Interviewer: The target is glutathione peroxidase from Polynucleobacter.

Target sequence: MTFPRLQDEAPQNLCQYQSKVIMVVNTASFCGFSSQYEGLEKIYAKYQDQGFVVLGFPSNDFGHQEPGSNKAIADVCKNTYDVKFPMFAKSVVSGNNPNPLFKMLIAKTGTTPKWNFYKYSIDRNGNAIASFGSMTKPTSSSITNKIEKLLGEKVQ

Starting minibinder sequence: SAQALADLRELLDELIRELRKNLEDAAEYRAILDSFYRYYMRNYGGDEDIRELLRIAYAVFDEVVSQ

Folding the sequences together gives this model.
Amino acid sequence: MTFPRLQDEAPQNLCQYQSKVIMVVNTASFCGFSSQYEGLEKIYAKYQDQGFVVLGFPSNDFGHQEPGSNKAIADVCKNTYDVKFPMFAKSVVSGNNPNPLFKMLIAKTGTTPKWNFYKYSIDRNGNAIASFGSMTKPTSSSITNKIEKLLGEKVQ
Amino acid sequence: SAQALADLRELLDELIRELRKNLEDAAEYRAILDSFYRYYMRNYGGDEDIRELLRIAYAVFDEVVSQ
Repeated sequence: MTFPRLQDEAPQNLCQYQSKVIMVVNTASFCGFSSQYEGLEKIYAKYQDQGFVVLGFPSNDFGHQEPGSNKAIADVCKNTYDVKFPMFAKSVVSGNNPNPLFKMLIAKTGTTPKWNFYKYSIDRNGNAIASFGSMTKPTSSSITNKIEKLLGEKVQ
Repeated sequence: SAQALADLRELLDELIRELRKNLEDAAEYRAILDSFYRYYMRNYGGDEDIRELLRIAYAVFDEVVSQ
């Protein structure tokens, strides 16, 4: 799967993250959960060297809380939250035609995003393992324990 | 719709649980509740069950904060 990068729309093949533990998050800049960018950055920084990555997918699907251009979104992520994990161009993540990544995540976990900042974990073998709702903080033990478990598993 | 009502119930239950644990953040959780209200009223405002659930959520929110 290939998606345009947020800041310049350069095509990014997700195969570059092969063998990493991945957390996919649907984001919004003007959501009440925007402080979760800080938590996501904390877990990215903590686990990155062990093979963990966060992939952020901005969406305007819920409450019109990501109305701006990709440049405006990138400016908020960089200037307000100092986000260093990969972010992608705004896309649809729910409804009848979500982007291909979210279509796969929904099918594999049985969970569609119901609001901004849903989180999906993918193991080192590319299997969608779990989902976490908007209210689950990225630094919560339920998320960090899952990350650590998945990081300890072998690539098959 | 039945799915929209179930989704809203789940979102509101999670919000109230987190509010109870983090009362110092009540203003942040109120902003989230307001965003749910705007979205569901715009898209499902004709649904009496949706309207009632939102009304109850505000009442419960206020009760939790007042303790």

Designer: Every structure and every change in binding here is computed, not measured.

Interviewer: Say we put E10G into the binder's first helix. Gain, loss, or no real change in predicted binding?

Designer: No real change is predicted. E10 rests against the target's K114, and glycine gives up that contact, while the binder's E14 picks up the target's G133. The glutamate seems dispensable, and the starting design remains the current lead.

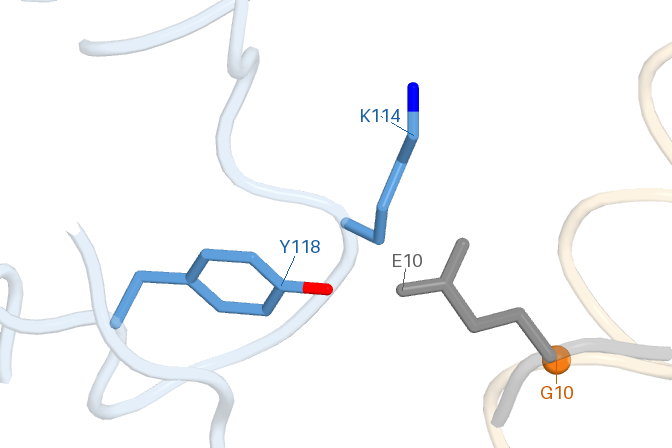
E10G beside the target's K114 and Y118, with the old side chain gray, the new one orange and target residues blue. Here and below, any dashes link polar atoms that lie close in one sampled model; some don't hold up in repeat predictions, and the text doesn't count them.

Interviewer: Is A31R, in the second helix, expected to bind less well than the current lead?

Designer: No, it is predicted to bind better, and becomes the current lead. Neither alanine nor arginine holds a steady target contact here. Elsewhere, the binder's L11 now meets the target's K114 and W115, and its E14 meets G133. The benefit may be indirect, since the contacts don't show how arginine produces it.

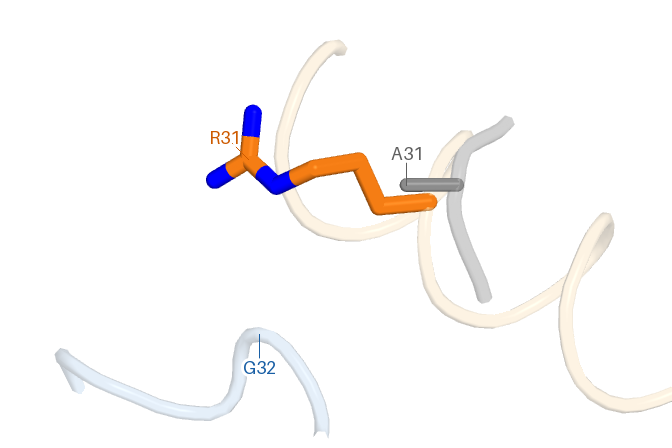
A31R with the target's G32.

Interviewer: How would you tag E28R/S35K/Y39I: better, worse or tie?

Designer: Far worse, with no reliable bound arrangement predicted. In the current lead, E28 hydrogen-bonds to the target's S35, the binder's own S35 grazes Q65 and W115, and Y39 lies against F62, G63 and W115. Reversing a charge, adding another and removing an aromatic ring could each hurt, and I can't separate them.

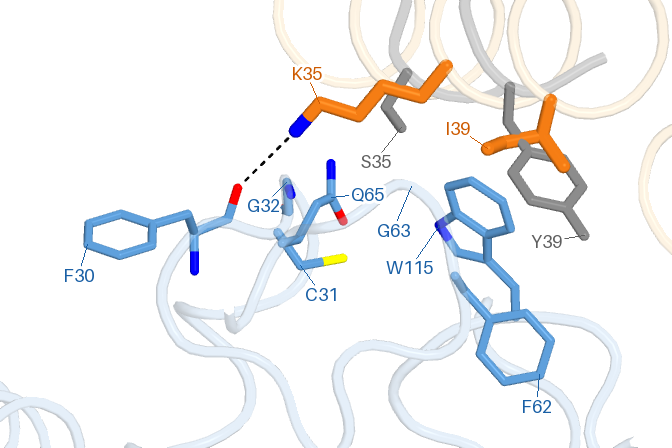
Y39I and S35K among target residues including F62, G63, Q65 and W115.

Interviewer: Is D7Q worth synthesizing if I want a design predicted to bind more tightly?

Designer: No, it is expected to bind far worse, and its placement on the target becomes uncertain. D7, in the first helix, sits against the target's K114. Glutamine is longer and neutral, so losing a negative charge near that lysine may matter, though this contact alone hardly explains so large a drop.

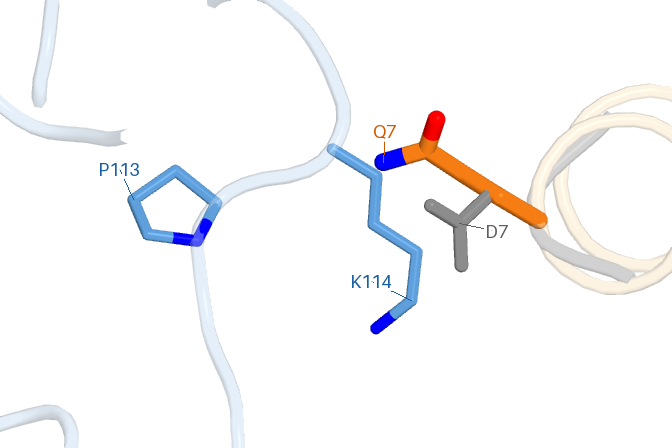
D7Q laid onto the earlier design's pose, with the target's P113 and K114.

Interviewer: Suppose we make S35A in the binder. Gain, loss, or no real change?

Designer: No real change in predicted binding, so the current lead stays. Serine and alanine both just brush the target's Q65 and W115 from the second helix. The hydroxyl apparently contributes little at this stage.

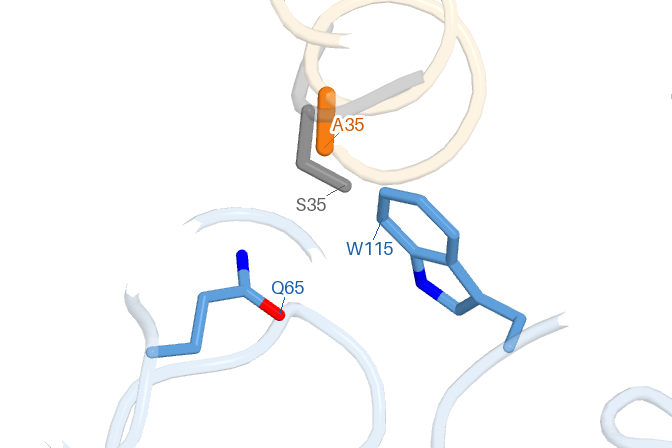
S35A with the target's Q65 and W115.

Interviewer: Does F36V weaken modelled binding relative to the current lead?

Designer: No, the prediction improves, and we keep it. F36, in the second helix, contacts the target's W115 and M135. Valine retains only W115, while the binder's E18 gains contact with T136. My inference is that a smaller hydrophobic side chain lets the helices settle more comfortably against the target.

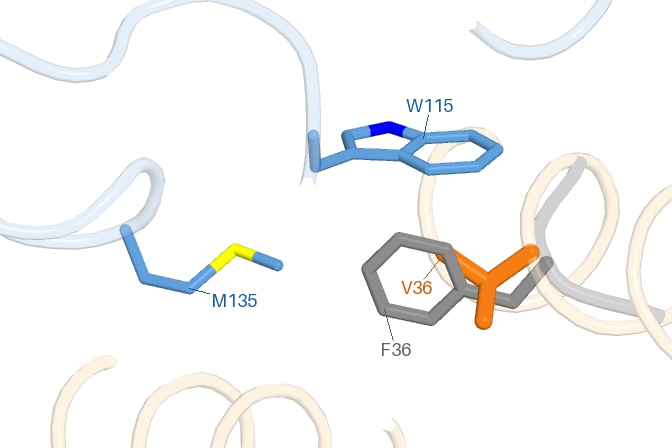
F36V with the target's W115 and M135.

Interviewer: Better, worse or tie for E10A/E28F/R42Q?

Designer: Far worse, and no convincing complex is predicted. The edits remove E10's salt bridge to the target's K114, E28's hydrogen bonds to the target's S34 and S35, and R42's glancing contact with H64. Since glycine is tolerated at position 10 earlier, I suspect the other edits or the combination, but none is isolated.

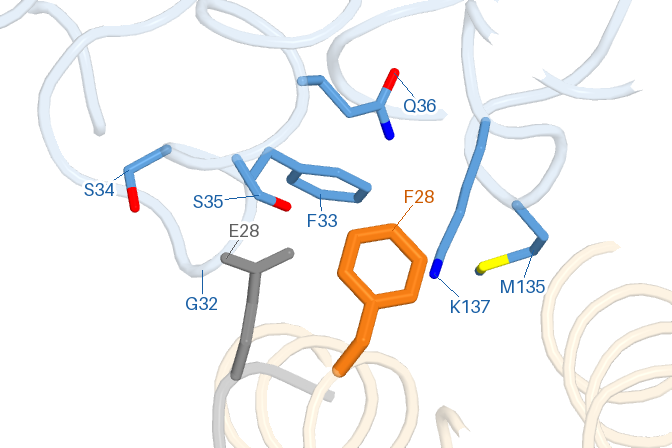
E28F near target residues including G32, F33, S34 and S35.

Interviewer: Going by predicted affinity, would L11M/L15Y/I32L be worth making?

Designer: No, it is expected to bind far worse, with no dependable docking predicted. In the current lead, L11 contacts the target's K114 and W115, L15 contacts M135, and I32 contacts F33 and M135. The replacements are all largely hydrophobic, which suggests that shape matters too, although I can't say which one fits badly.

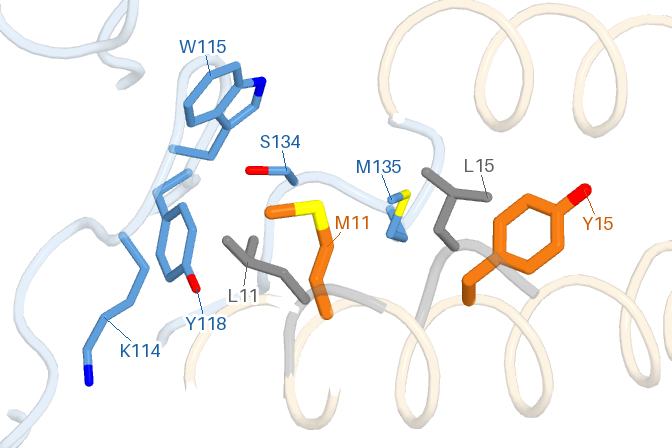
L11M and L15Y near target residues including K114, W115 and M135.

Interviewer: Say we engineer in E14D/E28L/S35D. Gain, loss, or no real change?

Designer: A predicted gain, making this candidate the current lead. At position 14, the shorter aspartate keeps contact with the target's M135 but loses G133 and the hydrogen bonds to S134, M135 and T136. L28 trades hydrogen bonds to the target's S34 and S35 for packing against G32 and F33. D35 hydrogen-bonds to Q65, as the serine does by this point.

Elsewhere, the binder's Y29, I32 and Y39 gain the target's F33, G32 and F62 respectively, while its E18 and N22 lose T136 and K137. Closer hydrophobic packing along the second helix may outweigh the lost hydrogen bonds, but the credit belongs to the edits together.

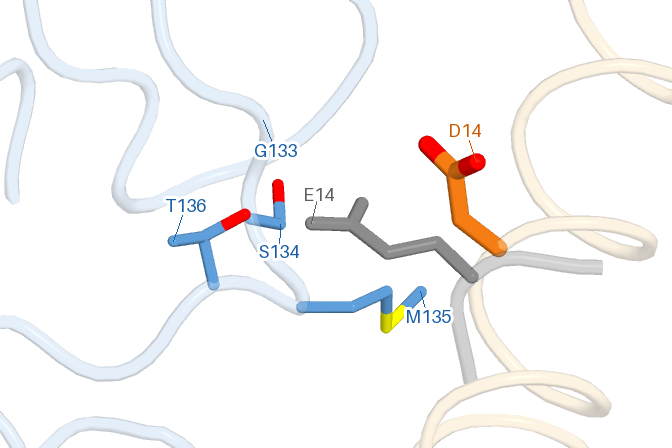
E14D with the target's G133, S134, M135 and T136.

Interviewer: Is D35E predicted to bind less well than the current lead?

Designer: No, it is modelled to bind about as well. Glutamate keeps the hydrogen bond to the target's Q65 and adds one to the backbone of G32, while the binder's Y39 bonds to the backbone of D61. Those additions bring no clear advantage, so D35 stays.

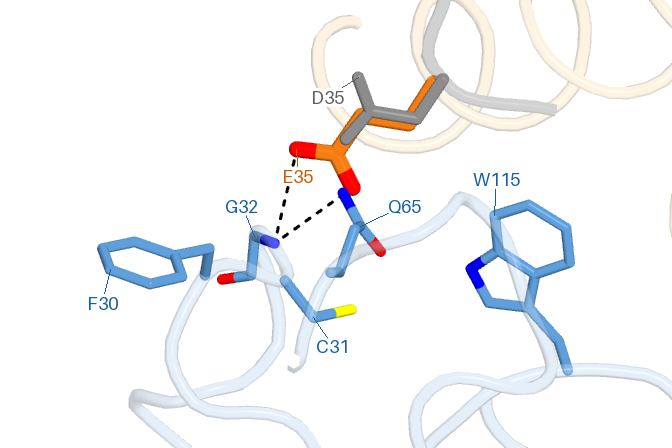
D35E near target residues including G32, Q65 and W115.

Interviewer: And your tag for D35N: better, worse or tie?

Designer: Far worse, with no trustworthy binding mode predicted. Asparagine is about the size of aspartate but neutral, and it swaps a hydrogen-bond acceptor for a donor. The pairing with the target's Q65 may prefer a carboxylate. Yet serine and alanine are tolerated in an earlier design, so charge is no universal requirement, and the size of the loss is unexplained.

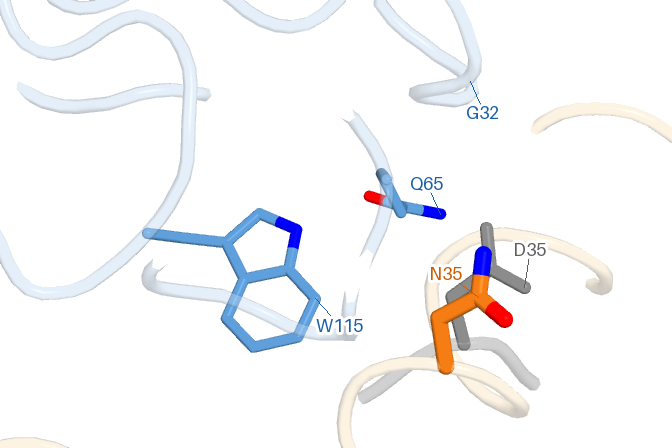
D35N with the target's G32, Q65 and W115.

Interviewer: If stronger predicted binding is the goal, should I synthesize E18F?

Designer: Yes, it is likely worth it: predicted binding improves, and it becomes the current lead. E18, in the first helix, touches the target's M135, while phenylalanine covers both M135 and T136. A ring plausibly suits that nonpolar methionine better than a charge does.

The binder's Y29 also gains M135, its R42 meets H64, and its Y39 bonds to the backbone of D61. In exchange, E10 loses packing against the target's K114, D14 leaves M135, and N22 loses a hydrogen bond to K137.

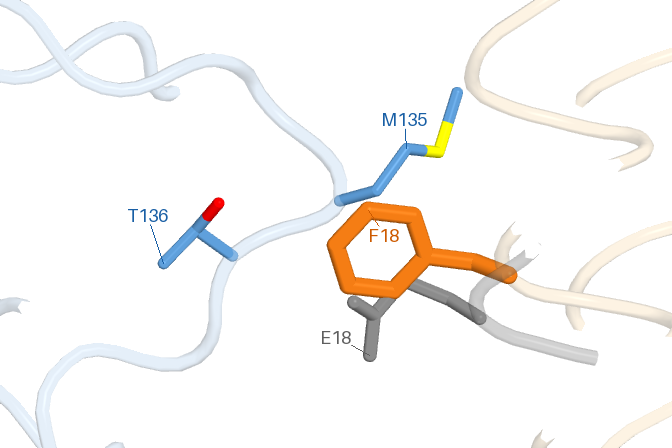
E18F with the target's M135 and T136.

Interviewer: Now take E10A by itself. Gain, loss, or no real change?

Designer: No real change is expected, and E10 stays. Its salt bridge to the target's K114 gives way to simple contact between alanine and that lysine. This agrees with the glycine result: a salt bridge in a model need not add much, perhaps because water competes for the charges.

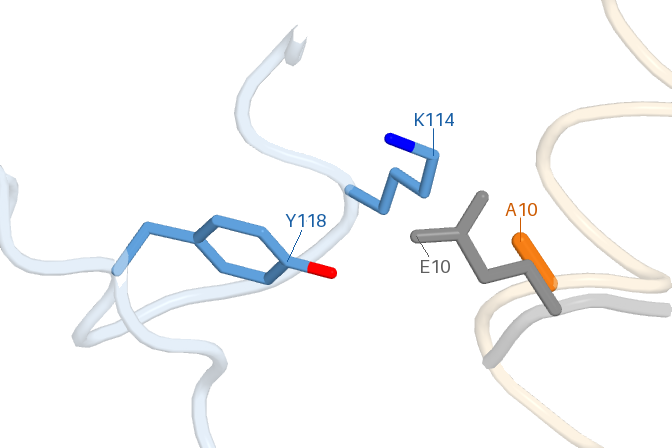
E10A with the target's K114 and Y118.

Interviewer: Is D25Q expected to bind the target less well than the current lead?

Designer: Yes, less well in the prediction, so we keep D25. It sits in the loop between the binder's helices and forms a salt bridge with the target's K137. Glutamine still hydrogen-bonds to that lysine but lacks the charge. Unlike the pairing at position 10, this one appears to contribute.

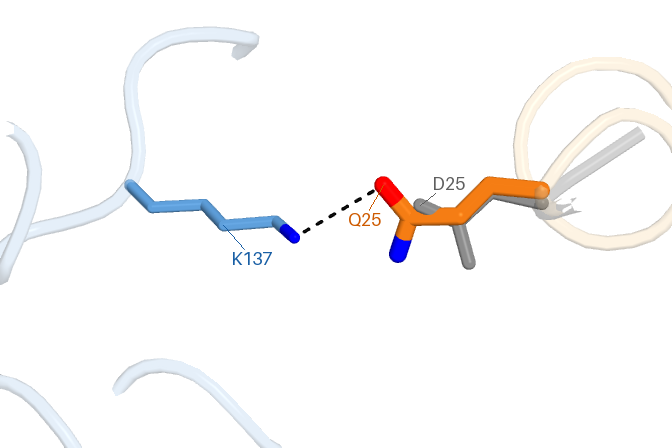
D25Q with the target's K137.

Interviewer: Which tag does L11F get: better, worse or tie?

Designer: Better, as computed, and it becomes the current lead. Leucine contacts the target's K114 and W115. Phenylalanine keeps both and reaches M135, which the binder's D14 also regains. The larger ring probably fills the space between the target's tryptophan and methionine more fully.

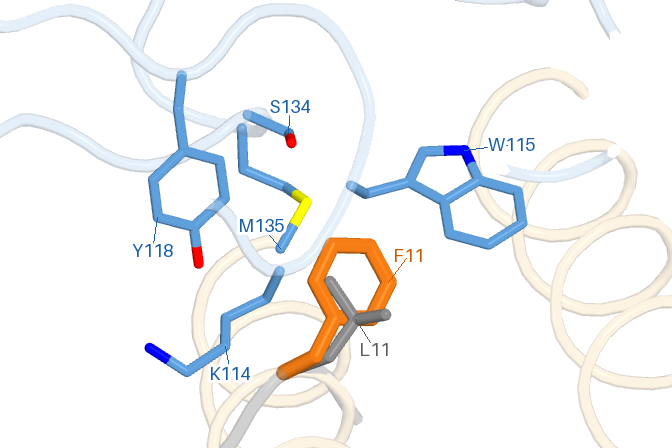
L11F near target residues including K114, W115 and M135.

Interviewer: Judging by computed affinity, is F18V/Y29N/R42A worth synthesizing?

Designer: No, it is predicted to bind far worse. V18 keeps the target's M135 but loses T136. Y29 lies against F33 and M135, whereas asparagine only skims M135. A42 gives up arginine's light touch on H64.

The binder's F11 and L15 also lose M135, and L28 loses F33, though D7 gains a salt bridge to K114. Removing the rings probably loosens the whole hydrophobic patch, but I can't assign that to a single edit.

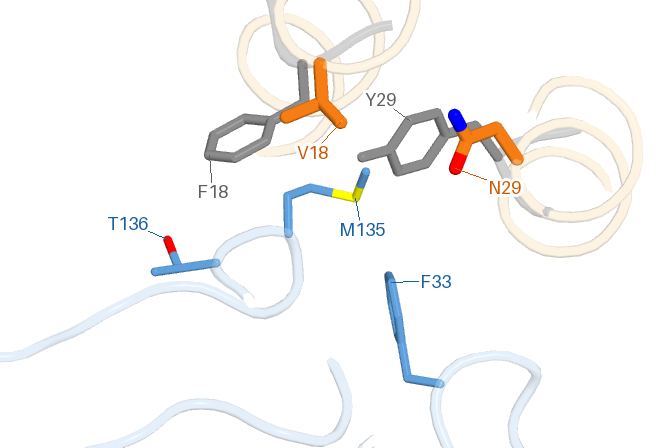
F18V and Y29N with the target's F33, M135 and T136.

Interviewer: Say we introduce D14P/D35W/Y39E. Gain, loss, or no real change?

Designer: A large predicted loss, with no credible fit to the target. Proline may disrupt the first helix where D14 touches the target's M135. Tryptophan puts bulk where D35 bonds to Q65. Glutamate replaces the tyrosine that lies against F62, G63 and W115 and bonds to the backbone of D61. Any of these could be responsible.

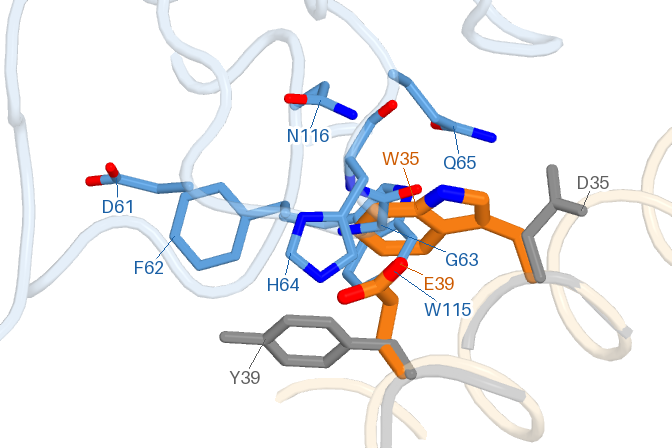
Y39E and D35W laid onto the earlier design's pose, near target residues including D61, F62, Q65 and W115.

Interviewer: Which design comes out best overall?

Designer: The one carrying L11F/E14D/E18F/E28L/A31R/S35D/F36V. It is predicted to bind far better than the start, with a confidently modelled interface. In it, R31 contacts the target's G32 and hydrogen-bonds to the backbone of F30.

Final sequence: SAQALADLREFLDDLIRFLRKNLEDAALYRRILDDVYRYYMRNYGGDEDIRELLRIAYAVFDEVVSQ

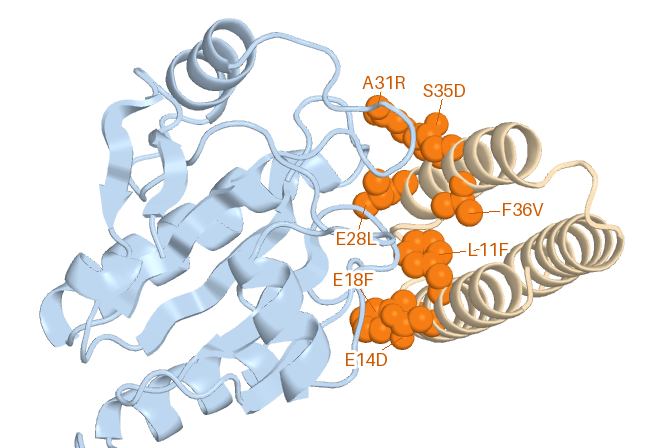
The final complex, with the target pale blue, the binder pale orange and side chains that differ from the start as orange spheres.

Interviewer: So what does this target want from a binder?

Designer: The predictions favor well-fitted hydrophobic cover over the target's F33, W115 and M135. On the binder's first helix, that means phenylalanines at 11 and 18, with L15 between them. On the second, the favored design sets L28, Y29 and I32 against F33, and V36 and Y39 against W115. Bigger is not always preferred, since valine beats phenylalanine at 36. The case for 15, 28, 29, 32 and 39 rests on contacts and combined edits, so it is less certain.

Around that patch, the predictions favor aspartate at binder positions 7 and 25, near the target's K114 and K137, aspartate or glutamate at 35 facing Q65, and arginine at 31. Position 10 is forgiving. They argue against glutamine at 7 or 25, asparagine at 35, stripping away the aromatic rings around M135, and assuming that extra hydrogen bonds raise predicted affinity.